# Mutating a nanobody against a PIN domain-containing protein

Our target is a PIN domain-containing protein from Actinomycetota.

Target sequence: MLILDSGGLSRLSQRTRRAAALIAALRDENLWPPVVPTVVIAESTSGAARTDTNVNRLLKSCDVETIVPETTARRAGYLRARAGAGSAVDALLVAMAEPGGTVLTGDRADLEALAAHAQGVVVEVV

Starting nanobody, numbered sequentially along the chain: QVQLVESGGGSVQAGGSLRLSCVASGDIDSINVAGWFRQAPGKEREGVAALDTDDGTTYYADSVKGRFTVSLDNAKNTVYLQMNSLKPEDTALYYCAAGPLFTEDSFDELFFWYWGQGTQVTVSA

The two are predicted to dock like this:
């Protein structure tokens, strides 16, 4: 399972050869499509169609996850308390990736602090 | 999966015109770029024209600017290439291509996941 945070979503949505090459590599590794939780969309869009254009285009190719079970939310709270770092959204992404999933991000610090208390979660920076 | 089927190729004398068509089917909502590539005998495949499927912005190789026009008919899920003022050097196998990725300044094939089988265009002197 591959999960994007807002930084990962933003970086992959750029109209650059680097973003396209990374997506092609993810597709070759059978990690495409990624999961994008709706809370990440809330962080990544403004509702202005012109500013959201690139993110909206990439989201057409992603699995948008609309459900966060209560057990997952409580797991996120536990991870956040143990790590002493990260937002509620960061902790939810790590909890959703458990076990053995990958969170793709633009800034690894908080997510790695959370992942240190999680089961087999990998954080990758773009 | 997306399937692309080209038509409209043929033979024409220099200065003539042709219109190529490419009908798309399948999971077309995931497509953000559509366009045309060509491959002449003994040459590498090159980008010709591309179109952003949401806002209609078009992009052209320098060799075809002012002569070729790419367009989209959303109702028919069809991409067109209008080729005017054709030259012998335009002789090639023309491919329709589409994908979920796009960069404004590149016809890099990384952006194109789906390809037709091609339609031949031959321009006689």
């Amino acid at each position: 399972m591959l999960i994007l945070d807002s930084g990962g979503l933003s970086r992959l949505s750029q109209r650059t050869r680097r973003a396209a090459a990374l997506i092609a590599a993810l597709r070759d590794e059978n990690l495409w499509p990624p999961v994008v939780p709706t809370v990440v969309i809330a962080e990544s869009t403004s509702g202005a169609a012109r500013t959201d254009t690139n993110v909206n285009r990439l989201l057409k190719s992603c699995d948008v996850e609309t459900i966060v079970p209560e057990t997952t939310a409580r797991r996120a709270g536990y991870l956040r308390a143990r790590a002493g770092a990260g937002s509620a959204v960061d902790a939810l992404l790590v909890a959703m990736a458990e076990p053995g999933g990958t969170v793709l991000t633009g800034d690894r610090a908080d997510l790695e602090a959370l992942a240190a208390h999680a089961q087999g979660v990998v954080v990758e920076v773009v | 999966q997306v399937q692309l089927v080209e038509s409209g190729g043929g033979s024409v004398q220099a200065g003539g015109s042709l219109r190529l068509s490419c009908v798309a089917s399948g999971d077309i909502d995931s497509i953000n770029v559509a366009g045309w590539f060509r491959q002449a005998p003994g040459k590498e495949r090159e980008g010709v024209a591309a179109l952003d499927t949401d806002d209609g912005t078009t992009y052209y190789a320098d060799s075809v600017k002012g002569r070729f026009t790419v367009s989209l008919d959303n109702a028919k899920n069809t991409v067109y290439l209008q080729m005017n003022s054709l030259k012998p050097e335009d002789t090639a196998l023309y491919y329709c291509a589409a994908g979920p990725l796009f960069t404004e300044d590149s016809f890099d094939e990384l952006f194109f996941w789906y390809w037709g089988q091609g339609t031949q265009v031959t321009v006689s002197a």

Every structure and effect here comes from comparing computed predictions, and none is measured.

## Step 1: Trp113→Phe

We begin in the binder's CDR3, where Trp113 rests against the target's Ile23, Arg27 and Trp32. With Phe, the predicted interface is likely worse than that of our working design, the starting nanobody. No reliable placement emerges, so perhaps the smaller ring alone holds this patch less well. We keep Trp.

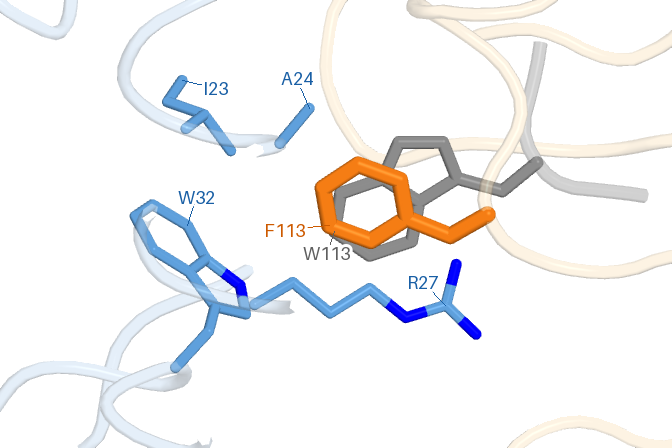
Trp113→Phe beside target Ile23, Ala24, Arg27 and Trp32, with the old side chain gray, the new one orange and target residues blue. These views use one predicted model apiece and draw its polar contacts as dashes; only those that persist from model to model count as bonds in the text.

## Step 2: Asn32→Met

In CDR1, Asn32 lies against target Arg57 and hydrogen-bonds to its backbone and to Lys60. Modeling suggests that with Met the binder loses affinity. Its position becomes uncertain, plausibly because Met cannot replace the amide's hydrogen bonds. Asn stays.

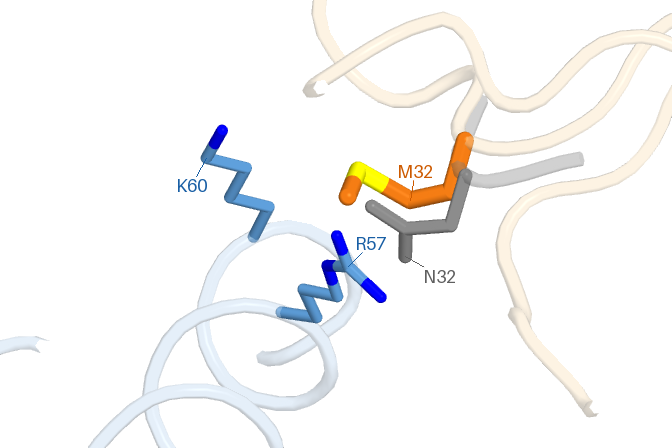
Asn32→Met near target Arg57 and Lys60.

## Step 3: Thr57→Ser

Now we change the binder's Thr57, a CDR2 residue without lasting target contact. What follows for predicted binding is no net effect. Ser makes no stable contact either, so the methyl group seems unimportant. We leave Thr in place.

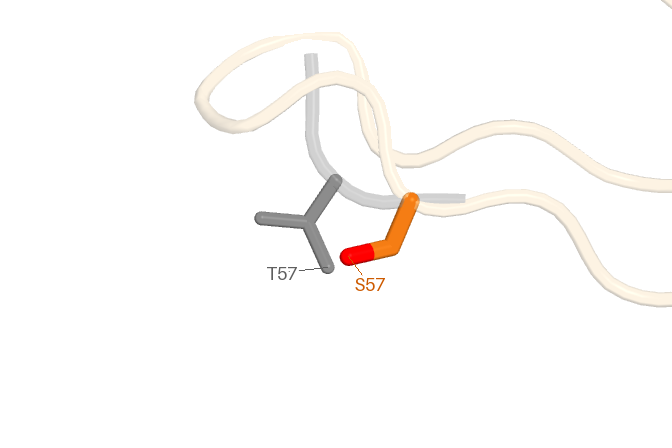
Thr57→Ser, with no target residue close enough to draw.

## Step 4: Glu104→Leu

Glu104, in CDR3, only grazes target Arg15. With Leu, the predicted interface is about as good as the working design's. Leu leans on Arg15, while binder Phe102 reaches target Arg57 and Leu110 reaches Ala20. These extra contacts bring no clear benefit, and we keep Glu.

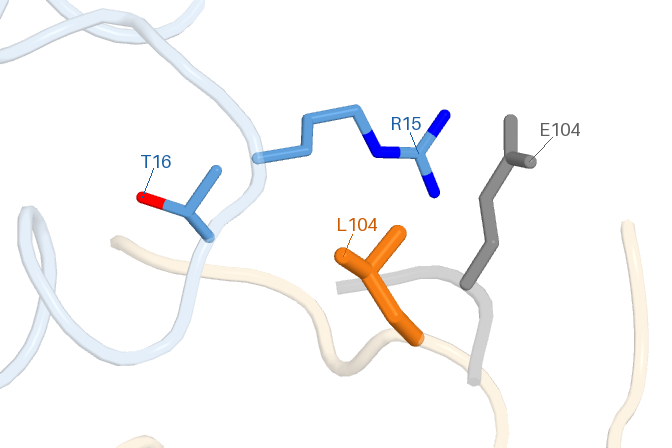
Glu104→Leu near target Arg15 and Thr16.

## Step 5: Asp52→Asn

Asp52, in CDR2, forms salt bridges with target Arg15 and Arg57. Modeling suggests that Asn costs affinity, and the binder no longer docks convincingly. Asn has nearly the same shape without the charge, so the charge probably matters. Asp stays.

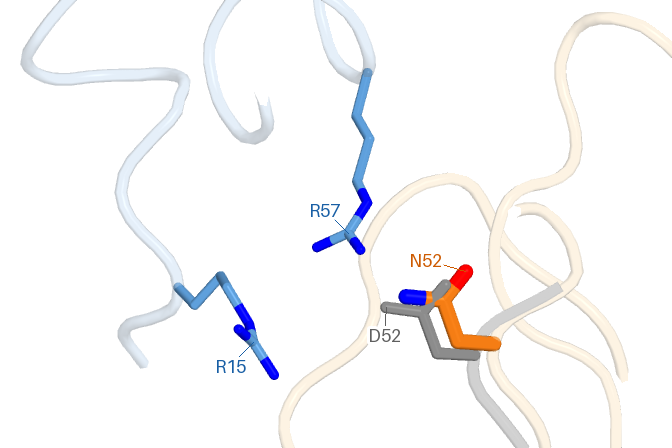
Asp52→Asn near target Arg15 and Arg57.

## Step 6: Leu101→Ile + Asp105→Glu + Asp108→Glu + Trp113→Phe

These mutations all lie in CDR3. Leu101 touches target Ile23, Asp105 has no regular partner, Asp108 pairs with Arg17, and Trp113 covers Ile23, Arg27 and Trp32. Together, the changes enhance predicted binding, giving us a new working design.

Ile101 now meets target Ala20 as well, Glu105 hydrogen-bonds to the Arg17 backbone, and Glu108 keeps the salt bridge. Phe113 adds Ala24 and a backbone hydrogen bond to Arg27, although binder Asp54 loses its bridge to Lys60. Remember that Phe113 alone fared worse: its effect may depend on its companions, and we cannot credit any single mutation.

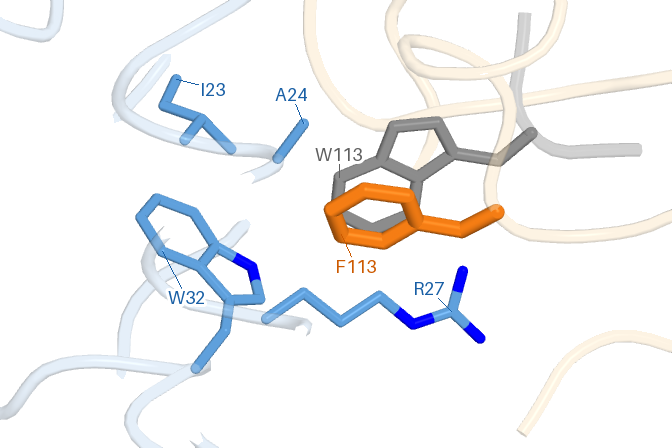
Trp113→Phe beside target Ile23, Ala24, Arg27 and Trp32.

## Step 7: Ser30→Thr

Back in CDR1, the backbone of Ser30 hydrogen-bonds to target Ser61. With Thr, the predicted interface is likely better, so we carry it forward. Thr keeps the bond and nestles against Ser61, perhaps helped by its methyl group. Farther away, binder Thr103 and Glu105 settle against target Thr16, and Ser106 against Arg17.

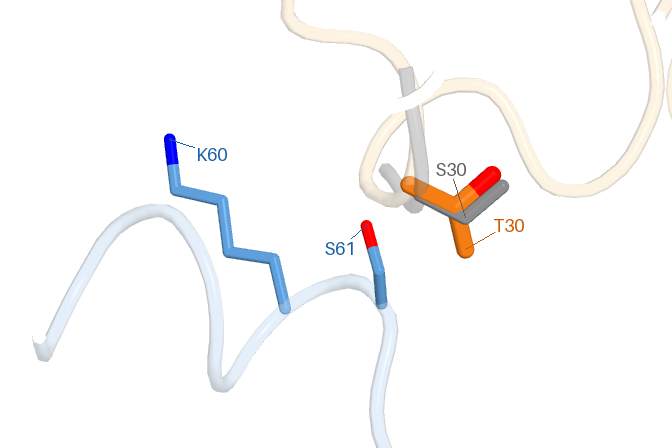
Ser30→Thr near target Lys60 and Ser61.

## Step 8: Phe113→Val

Phe113 sits against target Ile23, Ala24, Arg27 and Trp32, with its backbone bonded to Arg27. Modeling suggests a large loss of affinity with Val. No dependable binding arrangement appears, presumably because Val is too short to span a patch that aromatic rings can cover. We keep Phe.

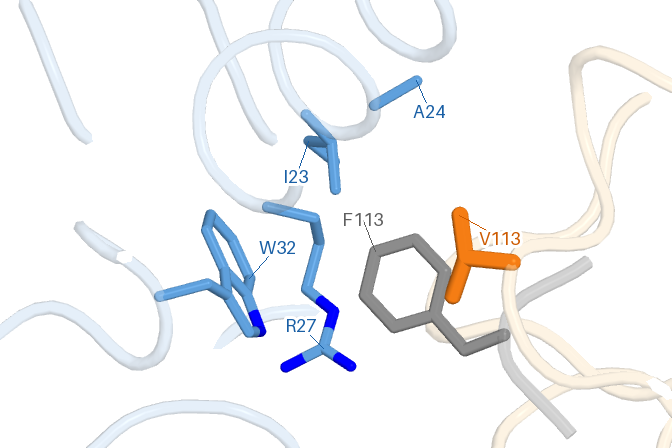
Phe113→Val beside target Ile23, Ala24, Arg27 and Trp32.

## Step 9: Asp52→Gln + Phe111→Leu

Asp52 bridges target Arg15 and Arg57, while Phe111, in CDR3, lies over Arg17, Ala20 and Ala21. Changing both severely impairs predicted binding, and we keep neither.

Gln52 offers just a hydrogen bond to target Arg57, and Leu111 reaches only Ala20. Binder Asp55 also loses its bridge to Arg15, though Glu105 gains one to Arg17. Removing the charge echoes step 5, but the lost ring may contribute too.

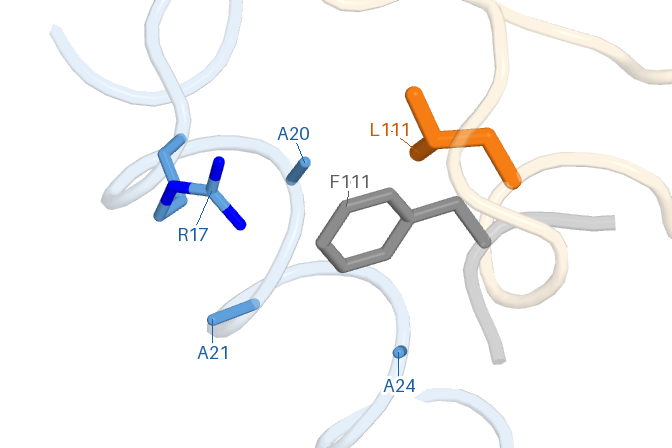
Phe111→Leu near target Arg17, Ala20, Ala21 and Ala24.

## Step 10: Leu110→Ala

Leu110, in CDR3, currently rests on target Ala24. With Ala, the predicted interface is likely better, and this becomes the working design. Yet Ala hardly reaches Ala24. The contacts don't explain the gain, though Leu appears dispensable.

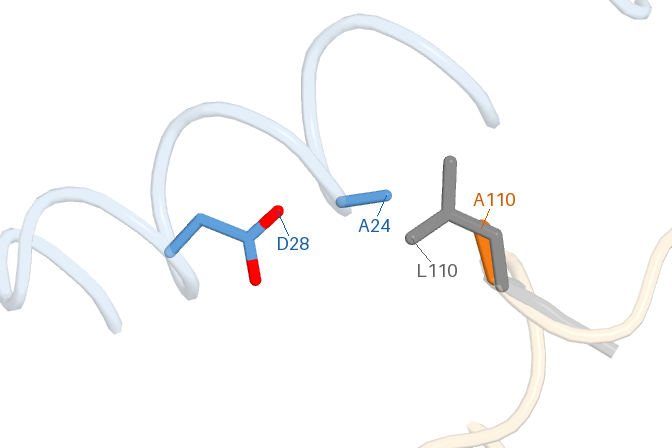
Leu110→Ala near target Ala24 and Asp28.

## Step 11: Asn32→Trp + Thr103→Trp

Asn32 lies against target Arg57 and bonds to its backbone. Thr103, in CDR3, bonds to the Arg15 backbone and touches Thr16. Modeling suggests that with both tryptophans, affinity falls sharply, so we discard them.

Trp32 in the binder still bonds to target Arg57 and also touches Lys60, while Trp103 trades its old contacts for Arg17. Binder Asp55 loses its bridge to Arg57, and Glu105 lets go of Thr16 and the Arg17 backbone. The bulky rings may disturb this polar network, but we cannot separate their effects.

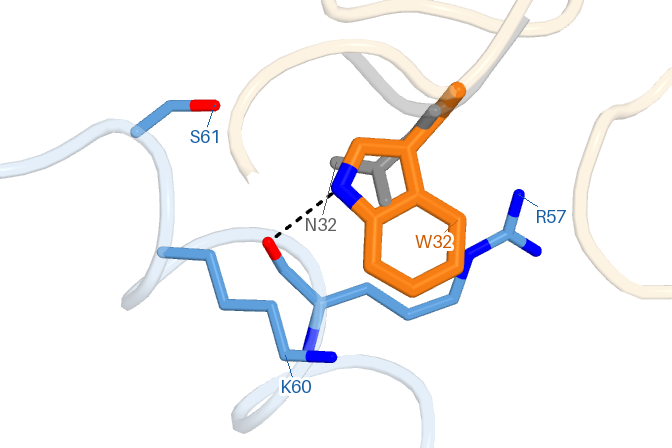
Asn32→Trp near target Arg57, Lys60 and Ser61.

## Step 12: Asp29→Ser + Ala110→Arg

Asp29, in CDR1, just brushes target Lys60, as Ala110 does Ala24. When both change, what follows is enhanced predicted binding, and we adopt the pair.

Ser29 remains marginal. Arg110 lies along target Ala21 and Ala24, but brings its positive charge near Arg17. Binder Asp52 also loses its bridge to Arg57, and Phe111 its contact with Arg17. Perhaps packing by arginine's long stem outweighs these costs, though Ser29 could be responsible.

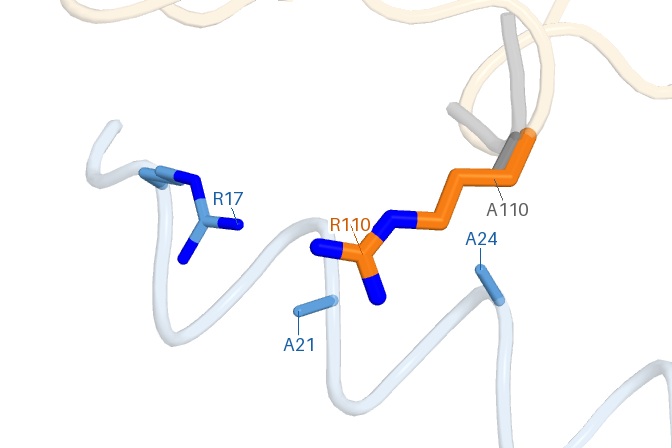
Ala110→Arg near target Arg17, Ala21 and Ala24.

## Step 13: Asp55→Tyr + Phe102→Tyr

Asp55, in CDR2, forms salt bridges with target Arg15 and Arg57, while Phe102, in CDR3, skims Arg15. With both tyrosines, the predicted interface is likely worse, so the working design stands.

Both rings press against target Arg15, and binder Asp52 regains Arg57. But the Asp55 bridges are gone, Thr103 loses its bond to Arg15, and both Thr103 and Glu105 leave Thr16. Ring packing may be a poor substitute for these interactions.

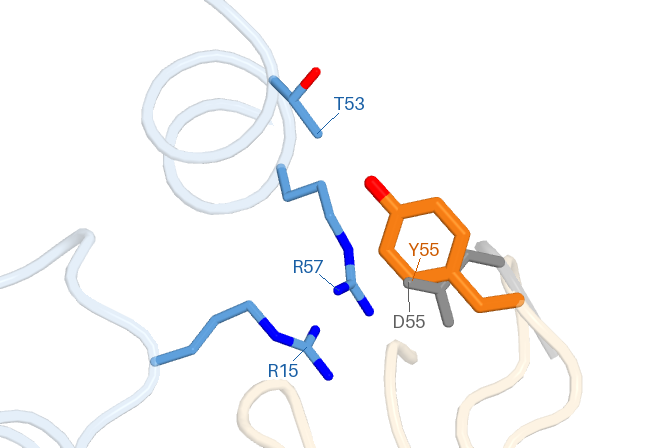
Asp55→Tyr near target Arg15, Thr53 and Arg57.

## Step 14: Phe102→Trp + Glu105→Trp + Phe112→Tyr + Phe113→Val

In CDR3, Phe102 and Phe112 only graze target Arg15 and Arg27, respectively. Glu105 touches Thr16 and bonds to the Arg17 backbone, while Phe113 covers Ile23, Arg27 and Trp32. Modeling suggests a steep loss of affinity, and we keep none of these mutations. The binder cannot be placed reliably. Given step 8, Val113 could be enough to explain that, though the others may contribute.

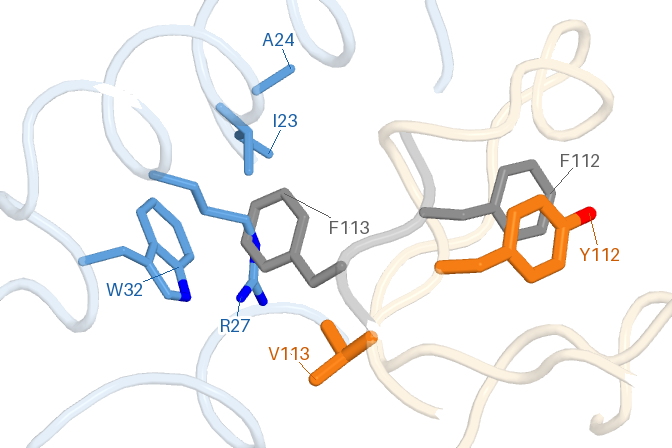
Phe113→Val + Phe112→Tyr near target Ile23, Ala24, Arg27 and Trp32.

## Step 15: Thr57→Ser + Phe107→Ile

The binder's Thr57 now skims target Arg15, and Phe107, in CDR3, has no persistent contact. Changing both enhances predicted binding, and we carry them forward.

Neither gains a partner. Instead, binder Asp52 recovers target Arg57, and Thr103 and Glu105 press against Arg17, while Thr30 and Ser106 lose some packing. The effect may be indirect, through loop shape. Ser57 alone was neutral, which hints at Ile107, but that was in a different background.

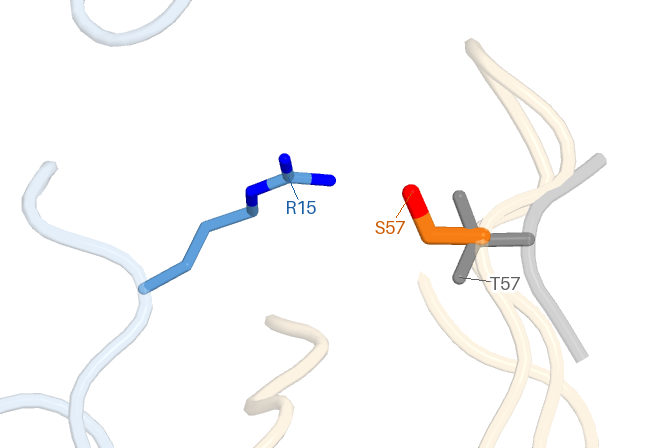
Thr57→Ser near target Arg15.

## Step 16: Ala34→Met + Phe112→Tyr

Ala34, in CDR1, has no lasting target contact, and Phe112 hardly reaches target Arg27. With both mutations, the predicted interface is about equal to the working design's, which we retain. Both positions stay peripheral, probably explaining the indifference, although binder Thr103 loses its packing against Arg17.

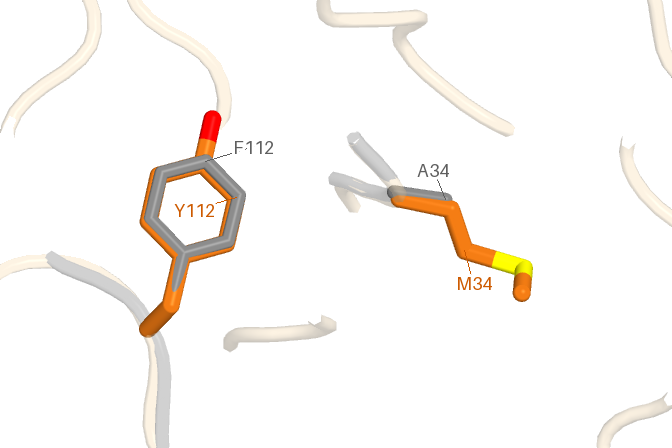
Phe112→Tyr + Ala34→Met, with no target residue close enough to draw.

## What the target wants

The best design comes from step 15. It is predicted to bind far better than the start, with a confidently modeled interface.

Final sequence: QVQLVESGGGSVQAGGSLRLSCVASGDISTINVAGWFRQAPGKEREGVAALDTDDGSTYYADSVKGRFTVSLDNAKNTVYLQMNSLKPEDTALYYCAAGPIFTEESIEERFFFYWGQGTQVTVSA

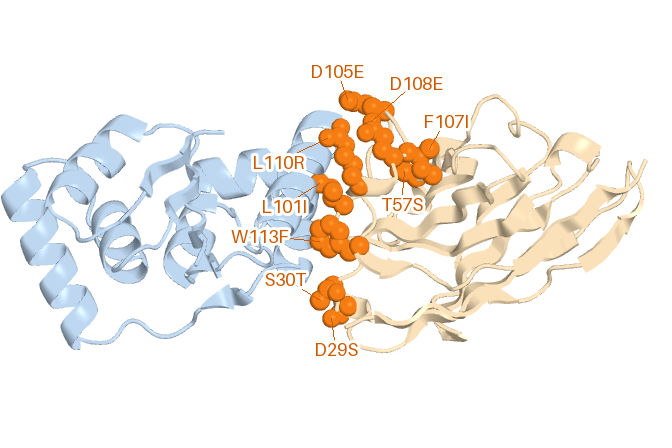
The final complex, with the target pale blue, the binder pale orange and side chains that differ from the start as orange spheres.

So what do the predictions favor? First, acidic side chains facing the target's basic residues. Binder Asp52, Asp54 and Asp55 collectively engage Arg15, Arg57 and Lys60, while Glu108 pairs with Arg17. The case is clearest for the charge at 52.

Second, nonpolar cover for the target helix running through Ala20, Ala21, Ile23 and Ala24, and for nearby Trp32. Binder Ile101, Phe111 and Phe113 supply it. Position 113 favors an aromatic ring, with Phe succeeding only alongside other CDR3 mutations. Position 110 is more permissive, accepting Ala or Arg.

Third, modestly sized polar residues for hydrogen bonding: binder Thr30 and Asn32 at target Ser61 and Arg57, and Thr103 and Glu105 along the backbone from Arg15 to Arg17.

The predictions argue against neutralizing Asp52, shrinking 113 to Val, or replacing Asn32 with Met. Combinations that put bulky rings at polar contact positions also fare poorly. And extra contacts alone do not guarantee better predicted binding.